# Design review: a helical minibinder against a DUF3788 family protein

Target, a DUF3788 family protein from Phycisphaerales: MSQMPQPTHTPWIDRFNTPSIDTLLEQYESHALTLAQNALKGLTEIVETEPAIEWKGLPWRWTCVYRAEGEPEPCVYLIPTPDWPSIAMPVPASVVEELLAKRSSSRYIKETLLHACQVGHIRWAEWSIQGRAQLSDVLGLAQGIINGQPV

Starting design, a 74-residue minibinder: GEEERQRIINILLEIAGRLEKQIHKKEVALAYYLKRRDDGDEEQQRIIAELTIQIAILKEIVRLIMEKIEELRQ

Folding the sequences together gives this model.
């Protein structure tokens, strides 16, 4: 009997049952699993806290939510979207303007920021992580915003 | 029938999920204003009040939707 993935049974979509991080990552094939694990490790090192698993509505569903120590509001999210993991950040609009003005900023980062939706003064950036270079760029941005770059 | 009930439940879950995301984004925006508060800035205080009211209304709507879903699942 072959084991076929069934999209409607995944723990990620079941709002009534909180999954573990490991359970959320089991959906991924080996390449995407490695990226998701590296994203978790990198974000945990940047924020210096463990993520919480929280239901964030649609389309994020169960999400790994990072909060800096002593801060009630999340600073970065790892979203176990189908096929490839996603990382999201709330970025102040002033910081987006600074990033867009820099010549040294990655084109991958800039393109996403240009299209990020805005709620209040917050731009909601989201990246589908499909390669190591993309992950490195996003982790570098997160490090700068969370740990030492002025807004 | 049963299929129609489940379809109604799925529509309600979709609406609630979309509202929950908007609630979260507004909560993050609100927290930024509170962290950077300037008590003398009347426009900032108005935005805080508006976000607070909007979040409360959306949360009540989600609560009612989830209550109806629970009724339909019994």
């Amino acid at each position: 009997m072959s084991q076929m993935p069934q999209p409607t049974h995944t723990p990620w979509i079941d709002r009534f049952n909180t999954p573990s991080i490991d359970t959320l990552l089991e959906q991924y094939e080996s390449h995407a699993l490695t990226l998701a694990q590296n994203a978790l490790k990198g974000l945990t090192e940047i924020v210096e806290t463990e993520p919480a698993i929280e239901w964030k509505g649609l389309p994020w569903r169960w999400t790994c939510v990072y909060r800096a120590e002593g801060e009630p509001e999340p600073c970065v999210y790892l979203i176990p979207t189908p096929d490839w993991p996603s990382i999201a950040m709330p970025v102040p609009a002033s910081v987006v303007e600074e990033l867009l003005a820099k010549r040294s900023s990655s084109r991958y980062i800039k393109e996403t920021l240009l299209h990020a939706c805005q709620v209040g003064h917050i731009r909601w950036a989201e990246w589908s992580i499909q390669g190591r270079a993309q992950l490195s760029d996003v982790l570098g941005l997160a490090q700068g915003i969370i740990n030492g770059q002025p807004v | 029938g049963e299929e129609e009930r489940q379809r109604i439940i799925n529509i309600l879950l979709e609406i609630a999920g979309r509202l929950e995301k908007q609630i979260h984004k507004k909560e993050v925006a609100l927290a930024y204003y509170l962290k950077r508060r300037d008590d003398g800035d009347e426009e900032q205080q108005r935005i805080i009040a508006e976000l607070t009211i909007q979040i409360a209304i959306l949360k009540e709507i989600v609560r009612l939707i989830m209550e109806k879903i629970e009724e339909l699942r019994q």

The site combines target strands, which carry W55, K56, Y77, P90, V119, I122 and W124, with loops that include R15 and F16, the hydrophobic run of L58, P59 and W60, the acidic E71 and E73, and H121. The binder meets this surface mainly with its first helix, where every replacement lies unless noted otherwise.

All structures and outcomes here are computed rather than measured, with each replacement's effect inferred from the predicted interface. Each variant is made from the best design so far, called the template, and is compared with it.

## The polar contacts and the strand surface

The first variant, E20D, shortens a binder glutamate that forms a salt bridge with target R15 and a hydrogen bond to target W55. Computed binding goes down, and E20 stays. The aspartate makes both interactions too, so the contacts alone do not explain the loss. With one methylene fewer, it may reach the same partners in a less favorable geometry.

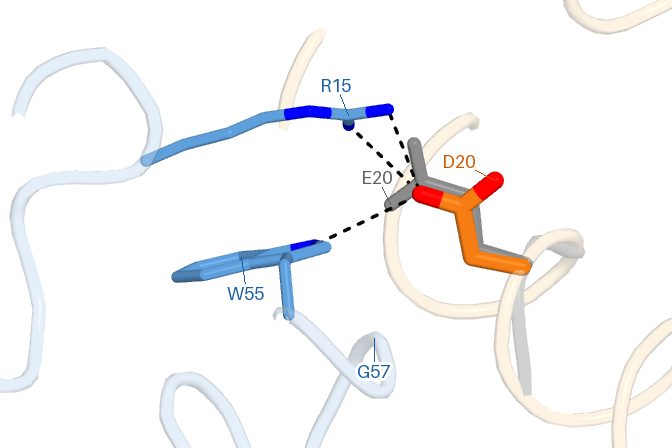
E20D beside target R15, W55 and G57, with the old side chain in gray, the new one in orange and target residues in blue. The close-ups each come from a single predicted structure, whose polar contacts are dashed; some don't hold up in repeat predictions, and the text doesn't count them.

K25Q replaces a binder lysine that lies against target V119 and W124. The result is a predicted gain, and this variant becomes the template. Glutamine keeps both neighbors, while farther along the helix binder L13 comes into contact with target F16. A neutral amide probably costs less than a charged amine when partly shielded from water by these hydrophobic side chains.

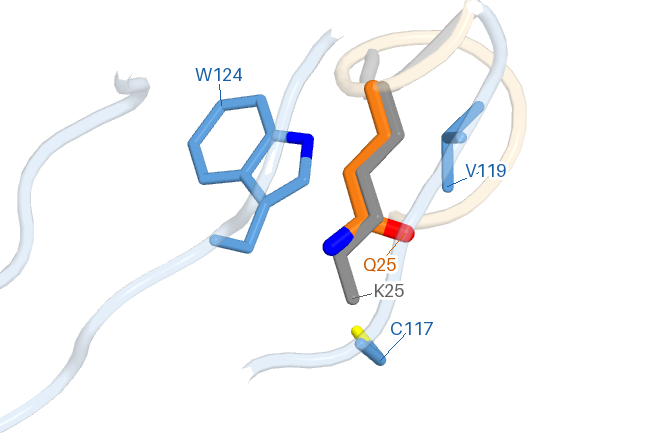
K25Q with target C117, V119 and W124.

## The loops along the first helix

L13P puts proline in place of the binder leucine that now rests on target F16. This brings a predicted loss, so the template keeps its leucine. The proline only grazes target L58, binder R18 loses its contact with L58, and a salt bridge between binder K35 and target E73 disappears. Proline lacks the backbone NH that a helix uses for hydrogen bonding, and the resulting distortion could account for changes so far from the replacement.

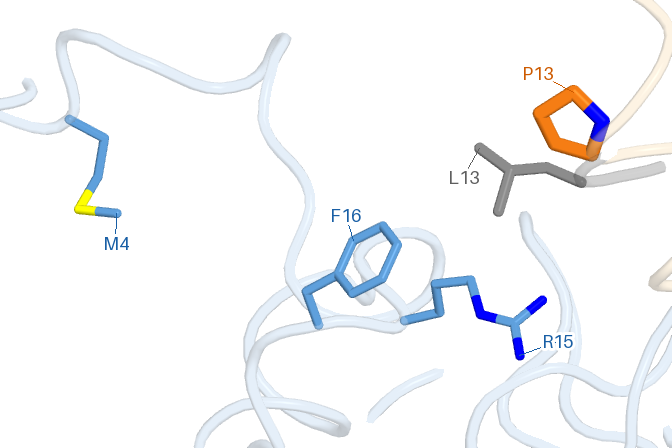
L13P with target M4, R15 and F16.

Binder A31 only brushes target E73, and A31L gives it a longer side chain. Computed binding is about the same, and the replacement is not carried forward. The leucine lies against target P72 and E73, but covering part of an acidic loop with a hydrophobic group probably offers little net benefit.

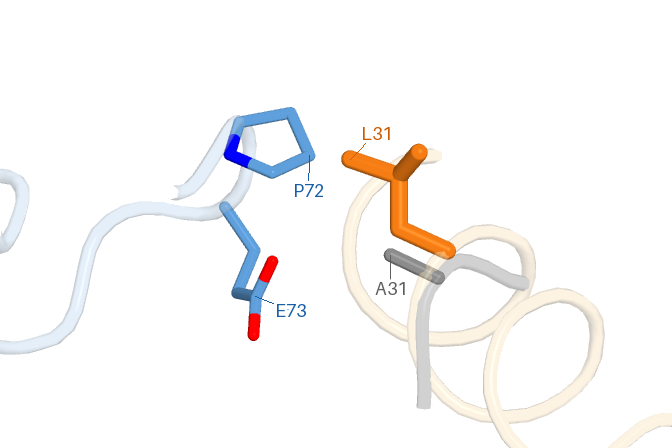
A31L next to target P72 and E73.

G17M adds a side chain at a binder glycine whose backbone hydrogen-bonds to the backbone of target L58. The predicted loss is large, and glycine is retained. The variant cannot be placed reliably on the target, so there are no new contacts to interpret. The likely cause is steric: the two backbones must approach closely to make that bond, leaving little room for methionine.

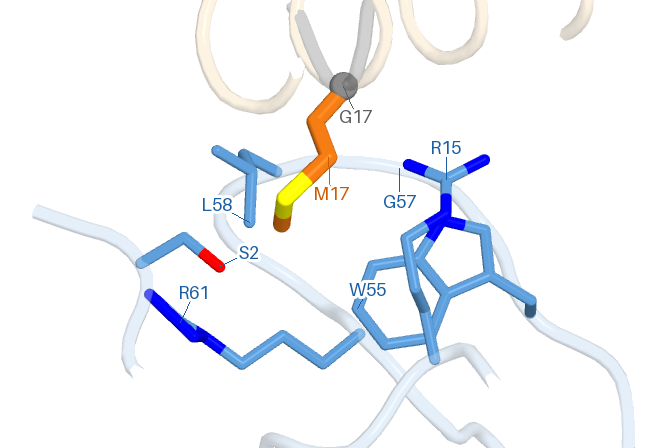
G17M laid onto the template's pose, with target S2, R15, W55, G57, L58 and R61.

One helical turn along, binder K21 leans on target W60, and K21F makes it aromatic. Computed binding goes up, and F21 joins Q25 in the template. The phenyl ring keeps the W60 contact and also meets target L58 and P59. A broad, nonpolar face plausibly covers this hydrophobic loop better than a thin, flexible chain ending in a charge.

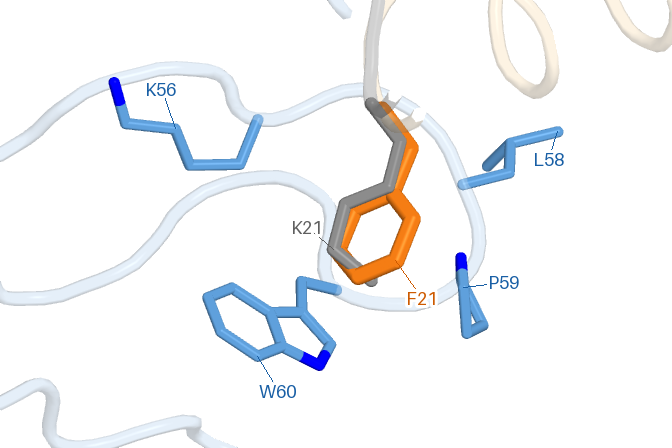
K21F with target K56, L58, P59 and W60.

F21D then exchanges that ring, with its contacts to target L58, P59 and W60, for aspartate. Computed binding falls steeply, and F21 remains. No dependable bound arrangement emerges for this variant. Aspartate offers neither the ring's surface nor the methylenes of the original lysine, and it would probably have to shed water from its charge to sit against the loop.

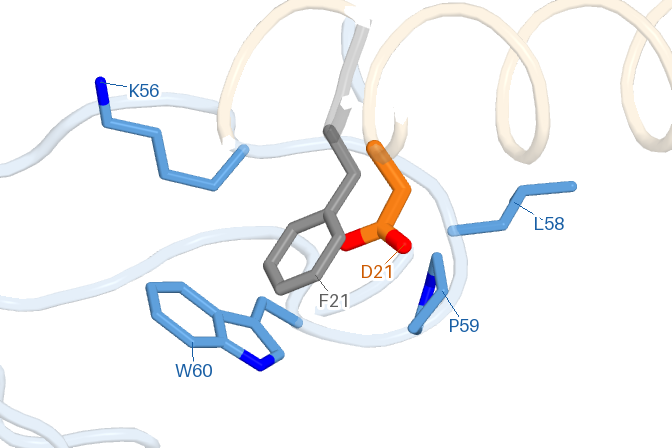
F21D with target K56, L58, P59 and W60.

L13A trims the binder leucine that contacts target F16 to a methyl group. The prediction is essentially unchanged, and so the template keeps L13. The alanine touches target P11 and W12, while M66, I69 and R73 of the binder also pick up W12, which may compensate for the smaller side chain. Since alanine is tolerated, the earlier loss with proline more likely reflects backbone disruption than a need for leucine.

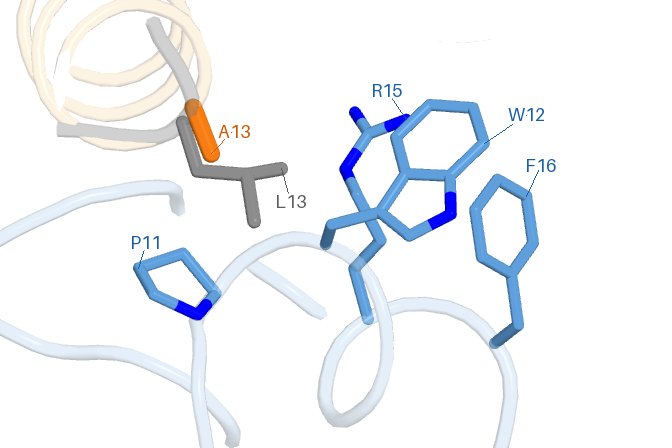
L13A among target P11, W12, R15 and F16.

E14R reverses the charge of a binder residue lying against target L58. There is no clear predicted gain or loss, and E14 is kept. Arginine makes the same contact, which suggests that L58 meets the aliphatic stem of either side chain and is indifferent to the charge at its tip.

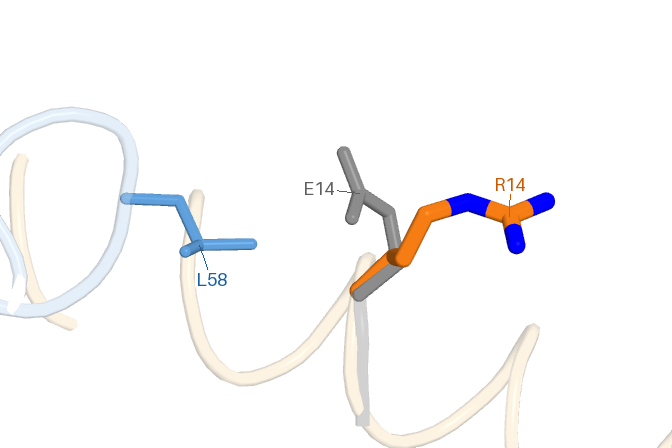
E14R beside target L58.

## The center of the site and its rim

Binder H24 sits among target K56, P74 and Y77 and hydrogen-bonds to K56 and Y77. Replacing it with tyrosine, H24Y, lowers computed binding, so histidine stays. Tyrosine still touches K56 and Y77 and bonds to Y77, but it gives up the K56 hydrogen bond and the P74 contact. Binder V28 also leaves target P90, while binder F21 gains K56. The longer side chain appears to fit less well and may nudge the helix out of position.

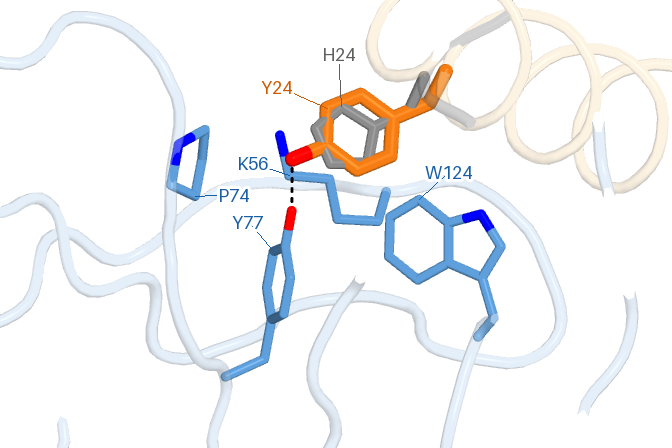
H24Y among target K56, P74, Y77 and W124.

R18F introduces a ring where a binder arginine makes only glancing contact with target L58. Computed binding holds level, and the template is unchanged. Phenylalanine does settle against L58, but binder E14 and F21 already contact that leucine, so there may be little surface left to bury.

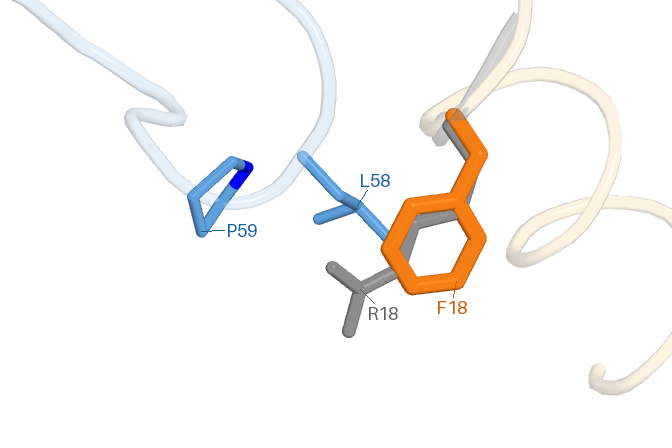
R18F with target L58 and P59.

Binder Y33 lies against target H121 and hydrogen-bonds to both its side chain and its backbone. Y33N, which substitutes a small amide, makes no appreciable difference to predicted binding and is not adopted. Asparagine scarcely reaches H121, but I47 on the binder's second helix now touches it. Either the tyrosine's contacts contribute little overall or I47 makes up for them.

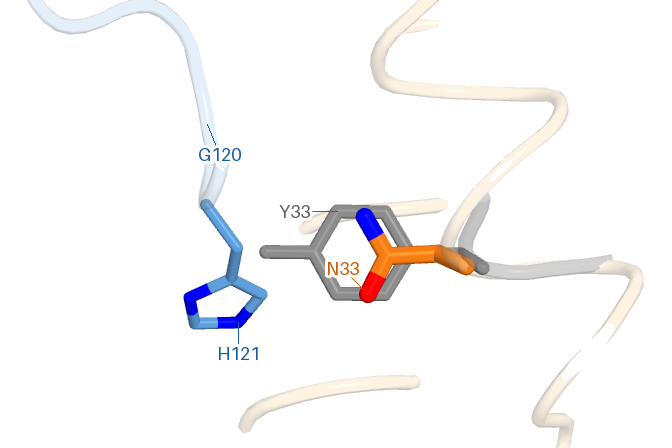
Y33N beside target G120 and H121.

E14V places a short, branched hydrophobic residue where the binder glutamate meets target L58. Predicted binding stays about where it was, and glutamate again remains. Valine also contacts L58. With acidic, basic and nonpolar residues faring alike, this position seems to need only a little aliphatic surface.

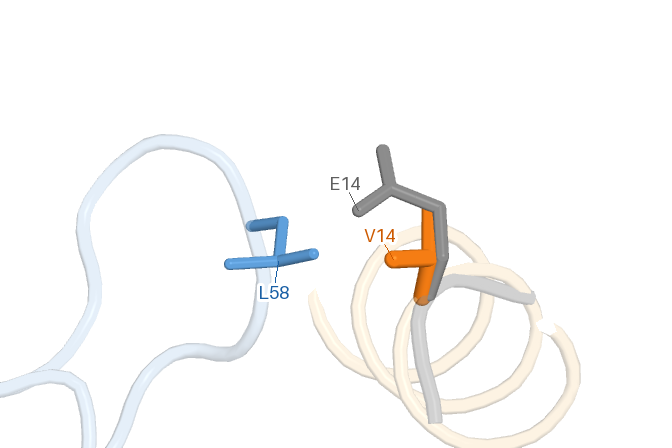
E14V beside target L58.

Y33D returns to the binder tyrosine that rests on and hydrogen-bonds to target H121, this time with aspartate. It yields a predicted gain, and D33 enters the template. Aspartate touches H121 and bonds to its side chain, though the backbone bond is gone. Binder K26, A29 and I47 gain contacts with target V119, I122 and H121 respectively, while binder Q25 loses V119.

The similarly sized asparagine brings no predicted gain, so removing bulk is unlikely to be the whole explanation. The carboxylate is probably a better partner for histidine, and its short reach may let the neighboring binder residues settle closer.

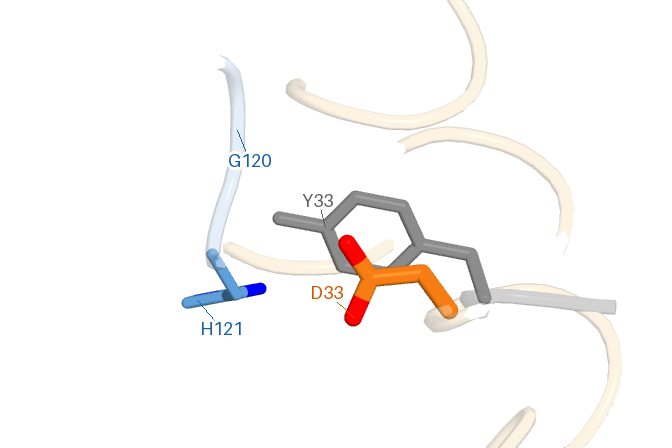
Y33D beside target G120 and H121.

## The second helix and the W60 loop

I47V removes a methyl group from the second-helix residue that contacts target H121. Computed binding barely moves, and I47 is retained. Valine preserves the contact, and binder E43 adds a hydrogen bond to H121. Either branched side chain seems sufficient, and the extra bond may do little more than replace one with water.

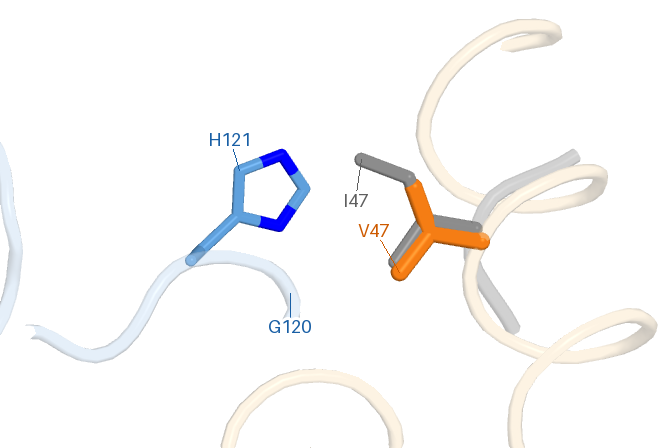
I47V with target G120 and H121.

Near the end of the binder's second helix, R73Y replaces an arginine that only skims target F16. The predicted effect is neutral, leaving the template as it is. Tyrosine finds no lasting contact with the target, consistent with a peripheral position that contributes little.

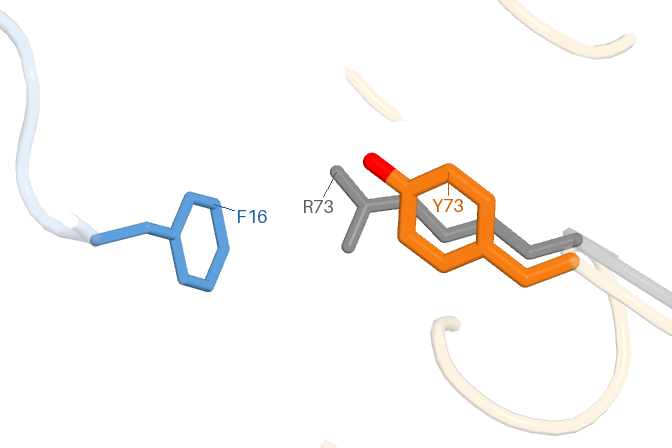
R73Y with target F16.

F21W enlarges the binder ring that covers target L58, P59 and W60. The variant and the template come out about even in computed binding, so phenylalanine stays. Tryptophan touches the same residues, which suggests that a phenyl ring already covers the useful part of the loop.

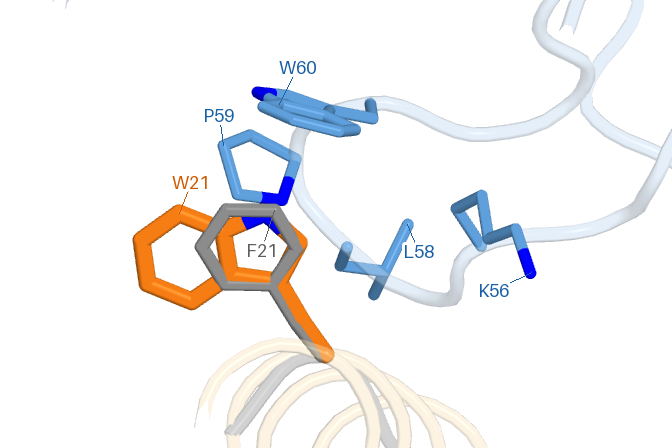
F21W with target K56, L58, P59 and W60.

## The interface as a whole

The best design carries K25Q, K21F and Y33D, which together give a large predicted gain over the start.

Its sequence: GEEERQRIINILLEIAGRLEFQIHQKEVALAYDLKRRDDGDEEQQRIIAELTIQIAILKEIVRLIMEKIEELRQ

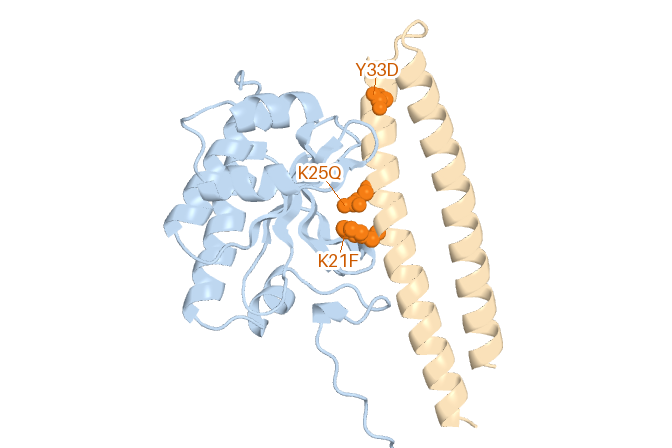
The final complex, with the target in pale blue, the binder in pale orange and the side chains that differ from the start as orange spheres.

The predictions favor a helix that runs close to the target's L58 loop, with glycine at binder position 17 for the backbone hydrogen bond and an aromatic ring, F or W, at 21. They prefer glutamate at 20 to reach target R15 and W55, histidine at 24 beside target K56 and Y77, neutral glutamine at 25 against target W124, and aspartate at 33 for target H121. Binder V28 and Y32 cover the hydrophobic strand surface and binder K35 pairs with target E71, though no variant tests these positions.

Binder positions 14, 18, 31, 47 and 73 accept the replacements tried, as 13 accepts alanine, but none of these raises computed binding. What the predictions disfavor is proline at 13, bulk at 17, a shorter acid at 20, tyrosine at 24, and charge against the hydrophobic patches, above all aspartate at 21.